# Antibody substitutions against glutathione S-transferase TCHQD

Target, Arabidopsis thaliana glutathione S-transferase TCHQD (residues unprefixed): MQLYHHPYSIDSQRVRLALEEKGIDYTSYHVNPITGKHMDPSFFRMNPNAKLPVFRNGSHIILDTIEIIEYLERIAEVSSGIEDATFNREVVEWMRKIREWESKLFTLAHIPDNRRLYVSKFLRMVVIARMAESPDLASAYHRKLREAYDTEDKLKDPGALRRSKDHLLRLLDEVETKLEGTTYLAGNEFSMADVMLIPVLARLSLLDLEEEYISSRKNLAEYWALVRRRPSYKKVIGRYFNGWRKYATLVKTWMFVRVRSLLRKY

Starting antibody Fv (heavy chain H:, light chain L:, each numbered sequentially): VH: EVQLVESGGGVVQPGRSLRLSCSASGFTFSSYWMNWVRQAPGKGLEWVAFISSTGTFTYYADSVKGRFTISRDNSKNTLFLQMDSLRPEDTGVYFCAREEDSYKTAFDIWGQGTPVTVSS VL: DIQMTQSPSSLSASVGDRVTITCRASQDIDNYLNWYQQTPGKAPKLLIYDASYLQSGVPSRFSGSGSGTDYTFTISSLQPEDIATYYCQQYYDSPLTFGQGTKLQIT

Here is the predicted structure of the unmutated complex.
């Protein structure tokens, strides 16, 4: 089994947490979307939406996070012979609800405009170069270019940004209420609902927003402390949030983008 | 001055119960996760249980699960360990320990310990 | 459970000597490891957290290093007050586990 992902991608973290909690072995391939490597023709042919993660088992390719997790549930059931009672209707309902919050717009709104625009320009130039290099994929690359402009338009709309924040606040209030009665989101046992939520909380931590969104909610704050004690969290997220690995990734990514831009080699 | 003081240890017969207390002072007790760690005579340290800052989450070592209950009273700055169905192998010195003011499980403050002996 | 194995079990050294204690985990613990000092008749004292960070108020002669499964605790110049038993402790996974201890004596 193979996973194409990036350690700081929310959906990548969701799939990796699921794999670790189920004890499923996989081969990890890092693909950094800020460098534009997810737009390389070979990767794009496998994944024309250029989204992470990409899960592969032989000839079977799965792109949707919830579909990947459902597939992993079936694999774990077949190998153990035991149906996982913690993967039930309530869990699936939480997973869908948490996925509905758009993390990309929220994240980009918290990045300084000059850095965001610099990276956005770099990625648009990469897409234009790939269209010229691979005419058979030009329609799909043009769709990605259009998506990039649509995202920039949403960032100029204060109403869209306010709605994204309000959605997150309502989601976290609902989680806070649920955690009054249970240890974990969908009951007293850890489930795939927690796997979907933890990377949202990790993103808030990465953006230095814990105090505003997490610490202000007593049950959520204790939940956040509890789930960070899990080996799956430490391996998938905690490992990459220490200053050494985070700093190294930032430096490597910025050097790549700066050098390629200066050389005009997209 | 940050301090933890255990009490309630003693000598008891197997099958009996004992309740340990740990009194905290010099820090905001309700902000910290608390632990019990024990040490059998001439042996190393063994973690026993933890309790979250509000008391909502508890976790136990397999050797004491179902017999011991960790609890806290934040209004009195006190941590408790209720020990039921005591066995000779529960003999040792019992320490209460504070975790740092983060999610890290490093025990930065310890009490001096209270001895517990379980023998006929 | 993650087993922590310390080496050596006991050690004698002279004042001023460099002392090294090792701790091996049964699996990769990614620097989720602490070191404690316990003087006879007293409670343990935290010296090193997260494998290599010195706790506030701890003398700089104490240090920690390592990664993965193998960790090292060092006293650069042994002092008389360093007579104690030293424990490593992992917090990568529950239950929290300690090494068996290394008893340090001065010749």
């Amino acid at each position: 089994m193979q996973l194409y992902h990036h350690p700081y991608s929310i959906d990548s973290q969701r799939v990796r947490l699921a794999l670790e909690e189920k004890g499923i072995d996989y081969t990890s391939y890092h693909v950094n979307p800020i460098t534009g490597k997810h737009m390389d023709p070979s990767f794009f042919r496998m994944n024309p939406n250029a989204k992470l993660p990409v899960f592969r088992n032989g000839s079977h390719i799965i792109l949707d996070t919830i579909e990947i997790i459902e597939y992993l549930e079936r694999i774990a059931e077949v190998s153990s012979g035991i149906e996982d009672a913690t993967f039930n209707r309530e869990v699936v309902e939480w997973m869908r609800k948490i996925r509905e919050w758009e993390s990309k717009l929220f994240t980009l709104a918290h990045i300084p405009d000059n850095r965001r625009l610099y990276v956005s320009k770099f990625l648009r130039m990469v897409v234009i170069a790939r269209m010229a290099e691979s005419p058979d994929l030009a329609s799909a690359y043009h769709r990605k270019l259009r998506e990039a402009y649509d995202t920039e338009d949403k960032l100029k709309d204060p109403g869209a940004l306010r709605r994204s924040k309000d959605h997150l606040l309502r989601l976290l209030d609902e989680v806070e209420t649920k955690l009054e009665g249970t240890t974990y989101l969908a009951g007293n046992e850890f489930s795939m609902a927690d796997v979907m939520l933890i990377p949202v909380l990790a993103r808030l931590s990465l953006l230095d927003l814990e105090e505003e969104y997490i610490s202000s909610r007593k049950n959520l704050a204790e939940y956040w402390a509890l789930v960070r004690r899990r080996p799956s969290y430490k391996k998938v997220i905690g490992r990459y949030f220490n200053g050494w690995r985070k700093y190294a990734t930032l430096v490597k990514t910025w050097m790549f983008v700066r050098v390629r831009s200066l050389l005009r080699k997209y | 001055e940050v301090q933890l003081v255990e009490s309630g240890g003693g000598v008891v017969q197997p099958g009996r119960s004992l309740r340990l207390s740990c009194s905290a002072s010099g820090f905001t007790f309700s902000s910290y996760w608390m632990n019990w760690v024990r040490q059998a005579p001439g042996k190393g340290l063994e973690w026993v249980a933890f309790i979250s800052s509000t008391g909502t989450f508890t976790y136990y070592a397999d050797s004491v699960k179902g017999r011991f209950t960790i609890s806290r009273d934040n209004s009195k700055n006190t941590l408790f360990l209720q020990m039921d169905s005591l066995r000779p192998e529960d003999t040792g010195v019992y320490f209460c320990a504070r975790e740092e003011d983060s999610y890290k499980t490093a025990f930065d403050i310890w009490g001096q310990g209270t001895p517990v002996t379980v023998s006929s | 459970d993650i087993q922590m194995t310390q080496s050596p079990s006991s050690l004698s050294a002279s004042v001023g000597d460099r002392v090294t204690i090792t701790c091996r985990a049964s699996q990769d613990i990614d620097n989720y490891l602490n070191w404690y000092q316990q003087t006879p008749g007293k409670a343990p004292k935290l010296l090193i957290y997260d494998a290599s960070y010195l706790q506030s108020g701890v003398p700089s002669r104490f240090s920690g290093s390592g990664s993965g499964t193998d960790y090292t605790f060092t006293i650069s110049s042994l002092q008389p007050e360093d007579i104690a038993t030293y424990y490593c402790q992992q917090y990568y996974d529950s239950p929290l586990t300690f090494g068996q201890g290394t008893k340090l004596q001065i010749t």

All structures and binding effects here are computed rather than measured.

## Round 1: H:Lys104 to Phe

Is predicted binding to the target lower or higher after H:Lys104 to Phe?

Result: Neither; essentially the same. This CDR-H3 lysine has no stable partner, and the phenylalanine only grazes Asn242. New packing elsewhere, including H:Phe50 against Arg229, brings no net gain, so the starting design remains the baseline.

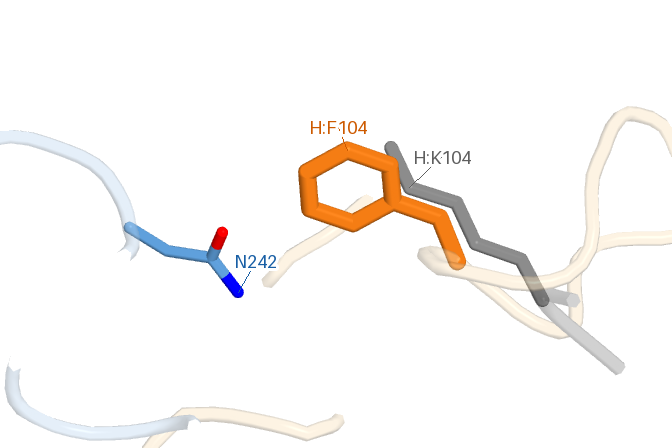
H:Lys104 to Phe, with the old side chain gray, the new one orange and target Asn242 blue. In every panel, a dashed line is a polar contact in that particular model; some don't hold up in repeat predictions, and the text doesn't count them.

## Round 2: H:Ser53 to Asn

Does H:Ser53 to Asn weaken the modelled interaction?

Result: Yes, it is predicted to weaken greatly. The CDR-H2 serine hydrogen-bonds to Glu222 through both backbone and hydroxyl, whereas the variant cannot be placed reliably on the target. The larger amide may fit poorly in this turn. Serine stays.

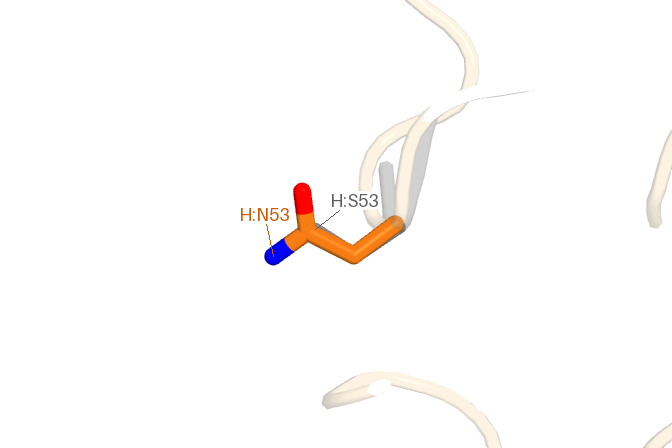
H:Ser53 to Asn, with the two designs superimposed.

## Round 3: L:Asp93 to Asn

What does L:Asp93 to Asn do to the computed strength of the complex?

Result: Weakens it sharply, by prediction. The CDR-L3 aspartate rests against Pro231, and its neutral counterpart leaves the binding arrangement uncertain. The aspartate has no salt bridge to the target, so the contacts do not explain the loss. The baseline stands.

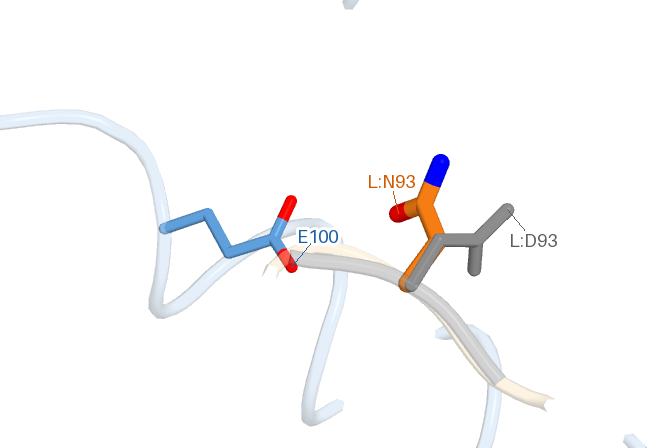
L:Asp93 to Asn, with the designs superimposed and target Glu100 shown.

## Round 4: H:Thr105 to Trp

Is H:Thr105 to Trp expected to make the antibody less effective at binding?

Result: Yes, far less effective in the model. The CDR-H3 threonine just brushes Arg229, and with tryptophan no dependable complex emerges. The bulky ring may disturb the loop's fit. Threonine is retained.

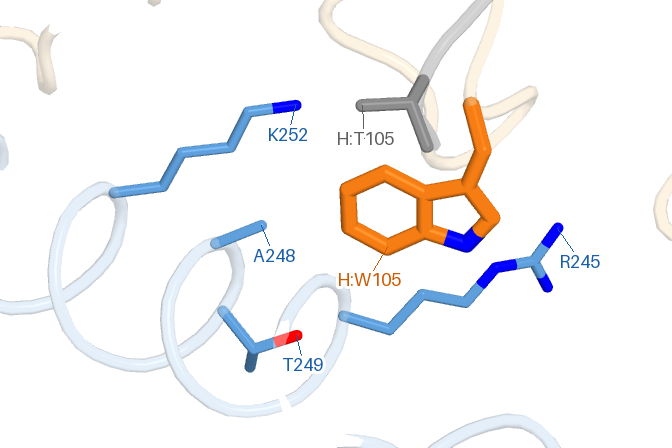
H:Thr105 to Trp, with the designs superimposed near target Arg245, Ala248, Thr249 and Lys252.

## Round 5: H:Lys104 to Gln

Does H:Lys104 to Gln leave predicted binding better or worse than the baseline?

Result: Slightly better, as computed. Neither residue holds a contact with the target, but the neighbours gain some: H:Ser102 meets Ala225 and hydrogen-bonds through its backbone to Arg228, while H:Tyr103 hydrogen-bonds to Ser205. Since phenylalanine also removes the charge without benefit, glutamine may help through loop shape. It joins the baseline.

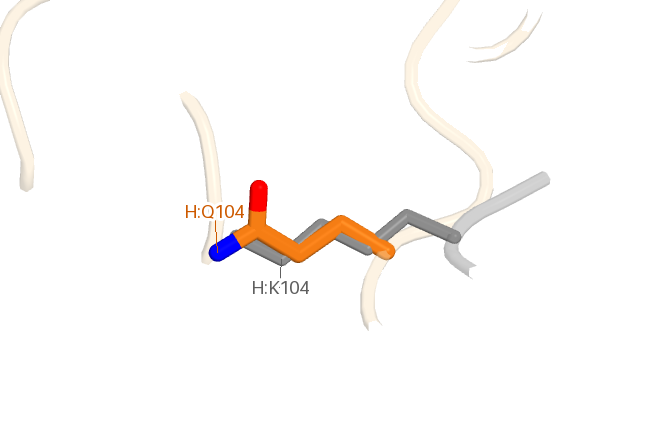
H:Lys104 to Gln in close-up.

## Round 6: H:Thr54 to His and H:Tyr103 to Trp

Is modelled binding preserved with H:Thr54 to His and H:Tyr103 to Trp?

Result: No, it is predicted to fall steeply. In the baseline, H:Thr54 lies against Lys218 and Glu222 and hydrogen-bonds to the latter. H:Tyr103 hydrogen-bonds to Ser205, Glu210 and Trp224. The variant has no trustworthy placement. Losing the tyrosine hydroxyl is a plausible cause, but histidine may contribute, and neither is kept.

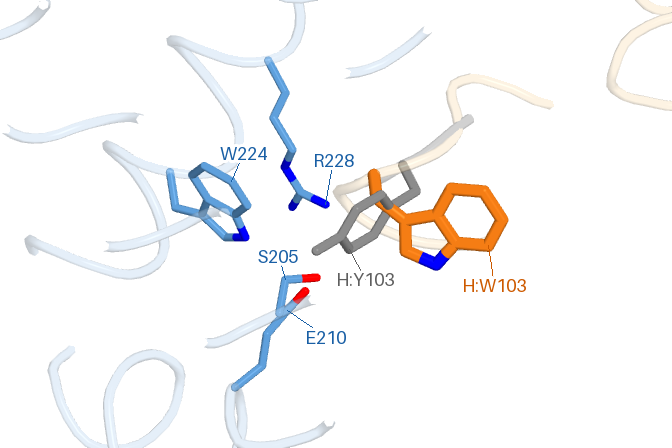
H:Tyr103 to Trp with target Ser205, Glu210, Trp224 and Arg228.

## Round 7: H:Glu99 to Asp and H:Tyr103 to Val

Is computed binding lower or higher after H:Glu99 to Asp and H:Tyr103 to Val?

Result: Much lower, by prediction, with no well-defined complex. H:Glu99 in CDR-H3 forms a salt bridge with Arg229, which the shorter aspartate may struggle to reach. Valine lacks both tyrosine's hydroxyl and the ring that lies against Glu210 and Arg228. Either substitution could be responsible, and both are dropped.

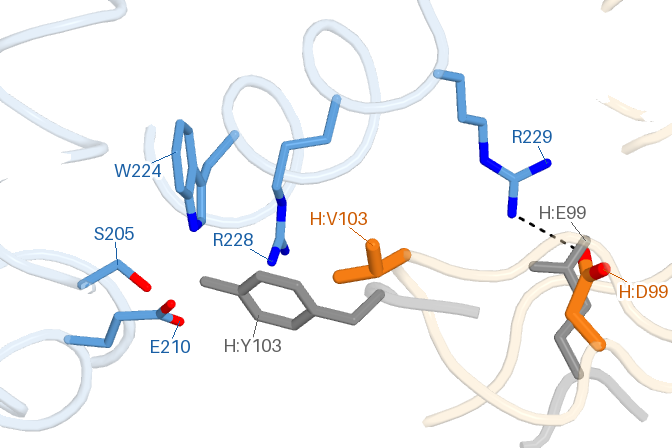
H:Glu99 to Asp and H:Tyr103 to Val with target Ser205, Glu210, Trp224, Arg228 and Arg229.

## Round 8: H:Thr54 to Gly and L:Asp30 to Tyr

Do H:Thr54 to Gly and L:Asp30 to Tyr weaken the modelled interaction?

Result: No, the predicted interaction tightens. Glycine keeps the backbone hydrogen bond to Glu222, although threonine's other contacts disappear, as do the bonds from H:Ser53. In CDR-L1, L:Tyr30 gives up salt bridges with Arg239 and Arg245, but lies along Lys235 and Arg239 and hydrogen-bonds to Lys235.

Elsewhere, L:Tyr32 gains hydrogen bonds to the backbone of Lys234 and Arg239, and L:Tyr53 gains one to Asn242. An aromatic ring may suit the long hydrocarbon stems of this basic patch, though the two substitutions cannot be credited separately. Both enter the baseline.

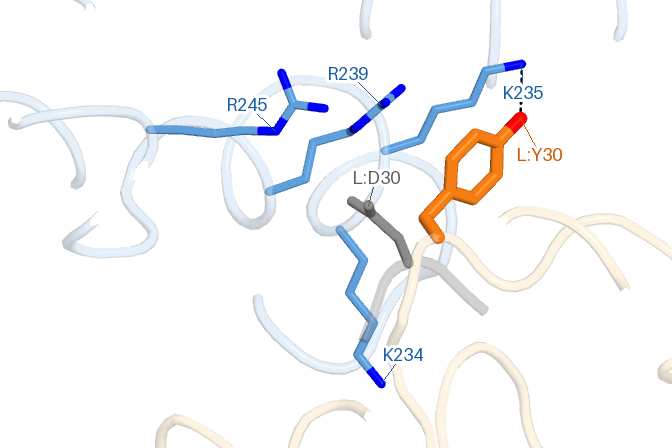
L:Asp30 to Tyr with target Lys234, Lys235, Arg239 and Arg245.

## Round 9: H:Gly55 to Asn and L:Tyr53 to His

What do H:Gly55 to Asn and L:Tyr53 to His do to the computed strength of the complex?

Result: Nothing notable is predicted. H:Asn55 loses glycine's faint contact with Glu222, and L:His53 in CDR-L2 trades the Asn242 hydrogen bond for a light touch on Trp244. H:Ser53 bonds to Glu222 again while H:Ser102 releases Arg228, so gains and losses may cancel. The baseline is unchanged.

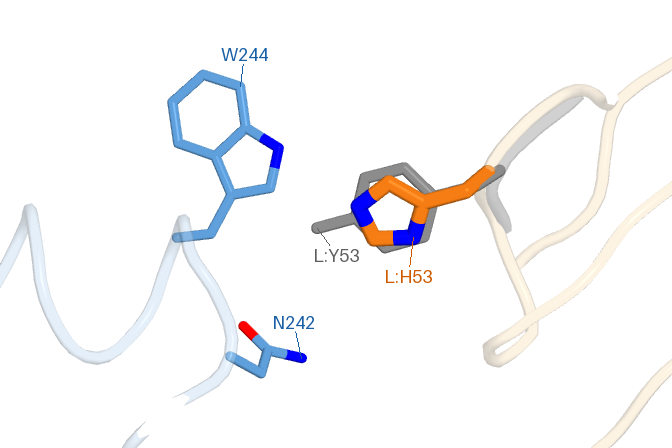
L:Tyr53 to His with target Asn242 and Trp244.

## Round 10: H:Phe50 to Tyr and H:Phe57 to Tyr

Are H:Phe50 to Tyr and H:Phe57 to Tyr expected to make the antibody less effective at binding?

Result: No, slightly more effective in the model. Both CDR-H2 rings keep their partners: Arg229 for H:Tyr50, and Thr183, Glu222 and Leu226 for H:Tyr57. The hydroxyls may suit these partly polar surroundings, but no new contact explains the gain. Both are carried forward.

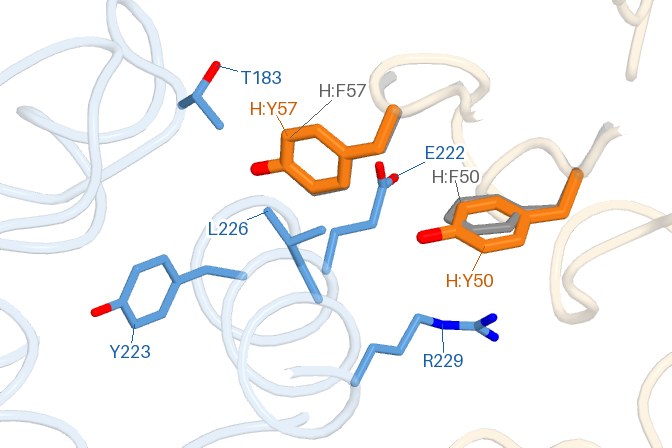
H:Phe50 to Tyr and H:Phe57 to Tyr with target Thr183, Glu222, Tyr223, Leu226 and Arg229.

## Round 11: H:Thr105 to Trp

Does H:Thr105 to Trp leave predicted binding better or worse than the updated baseline?

Result: Worse, as computed. Where threonine only skims Arg229, tryptophan now presses against Arg228, Arg229 and Lys234. However, H:Ser102 loses its hydrogen bonds to Arg228, and H:Tyr103 its bond to Glu210. The added bulk seems to cost more in the loop's polar contacts than it returns in packing. Threonine stays.

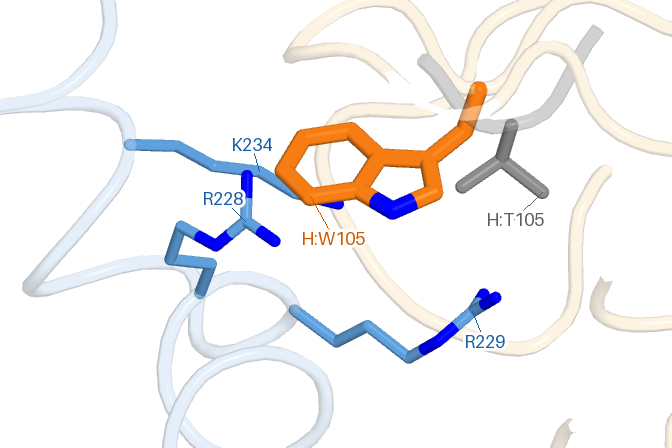
H:Thr105 to Trp with target Arg228, Arg229 and Lys234.

## Round 12: H:Tyr57 to Gln and L:Asp93 to Tyr

Is modelled binding preserved with H:Tyr57 to Gln and L:Asp93 to Tyr?

Result: No, the prediction is slightly reduced. H:Gln57 retains only Leu226 of the ring's partners, and H:Ser52 and H:Gly54 lose their hydrogen bonds to Glu222. L:Tyr93 sits against Pro231 as aspartate does. This points toward the missing ring, without isolating it, and suggests that L:93 need not be charged. Neither substitution is adopted.

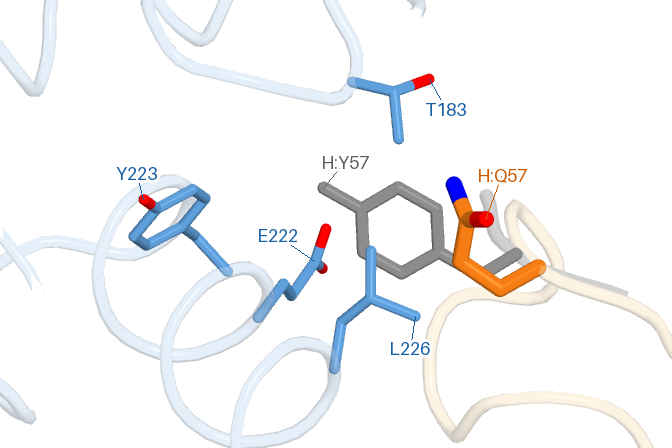
H:Tyr57 to Gln with target Thr183, Glu222, Tyr223 and Leu226.

## Round 13: H:Tyr57 to Trp and L:Tyr32 to Asp

Is computed binding lower or higher after H:Tyr57 to Trp and L:Tyr32 to Asp?

Result: Far lower, by prediction, and the antibody's position becomes uncertain. Aspartate is probably too short to replace L:Tyr32, which leans on Lys234 and reaches the target backbone. Tryptophan may also crowd the site between Thr183 and Leu226. Their effects cannot be separated, and the baseline holds.

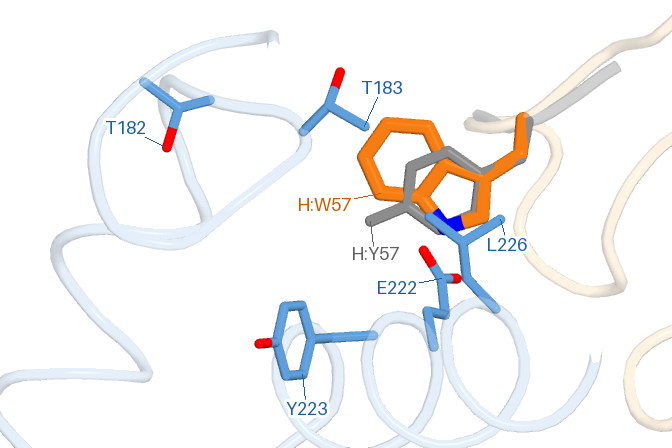
H:Tyr57 to Trp with target Thr182, Thr183, Glu222, Tyr223 and Leu226.

## Round 14: H:Trp33 to Asp and H:Tyr57 to Val

Do H:Trp33 to Asp and H:Tyr57 to Val weaken the modelled interaction?

Result: Yes, the predicted loss is large. H:Trp33 in CDR-H1 covers Ala225, Leu226 and Arg229, whereas aspartate offers only a salt bridge to Arg229. H:Val57 reaches just Leu226, and Glu222 loses its bonds from H:Ser52 and H:Gly54 while gaining one from H:Thr56. The new polar contacts apparently cannot make up for both rings. The pair is discarded.

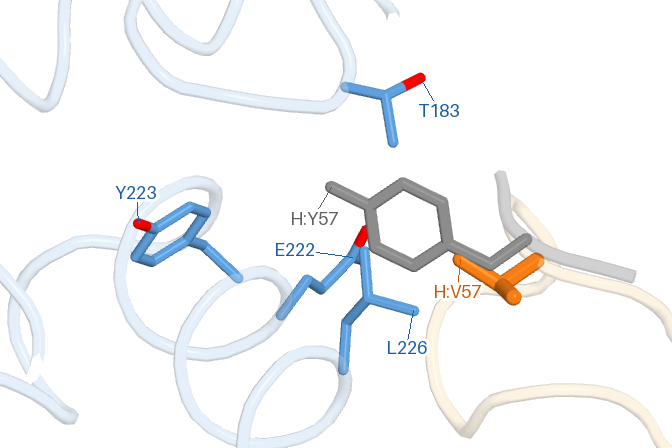
H:Tyr57 to Val with target Thr183, Glu222, Tyr223 and Leu226.

## Which design comes out best?

The round 10 design is predicted to bind far better than the start, with a confidently modelled interface. It carries H:Phe50 to Tyr, H:Thr54 to Gly, H:Phe57 to Tyr, H:Lys104 to Gln and L:Asp30 to Tyr.

Final sequence: VH: EVQLVESGGGVVQPGRSLRLSCSASGFTFSSYWMNWVRQAPGKGLEWVAYISSGGTYTYYADSVKGRFTISRDNSKNTLFLQMDSLRPEDTGVYFCAREEDSYQTAFDIWGQGTPVTVSS VL: DIQMTQSPSSLSASVGDRVTITCRASQDIYNYLNWYQQTPGKAPKLLIYDASYLQSGVPSRFSGSGSGTDYTFTISSLQPEDIATYYCQQYYDSPLTFGQGTKLQIT

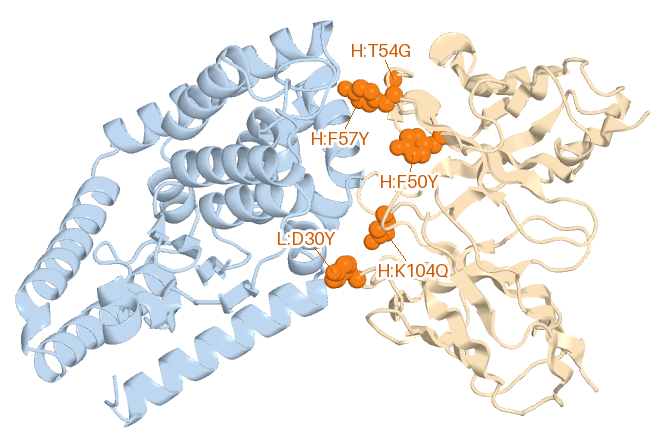
The final complex, with the target pale blue, the antibody pale orange and the substituted side chains as orange spheres.

## What does TCHQD want from a binder?

The predictions favor aromatic cover over the target helix from Glu222 to Arg229, supplied by H:Trp33, H:Tyr50 and H:Tyr57. Polar anchors surround it: H:Ser52 and the H:Gly54 backbone hold Glu222, H:Glu99 pairs with Arg229, and H:Ser102 bonds to Arg228. H:Tyr103 extends the network to Ser205, Glu210 and Trp224, with glutamine slightly preferred beside it at H:104.

On the light chain, they favor tyrosines at L:30, L:32 and L:92 against the largely basic stretch from Pro231 to Arg239, supported by the L:Tyr91 backbone bond to Lys234.

They argue against tryptophan at H:105 and asparagine at H:53 or L:93, each unfavorable alone. Replacing H:Trp33, H:Tyr57, H:Glu99, H:Tyr103 or L:Tyr32 also looks risky, although that evidence comes from paired substitutions. Extra packing or a new salt bridge is not expected to help when it displaces the existing rings and hydrogen bonds.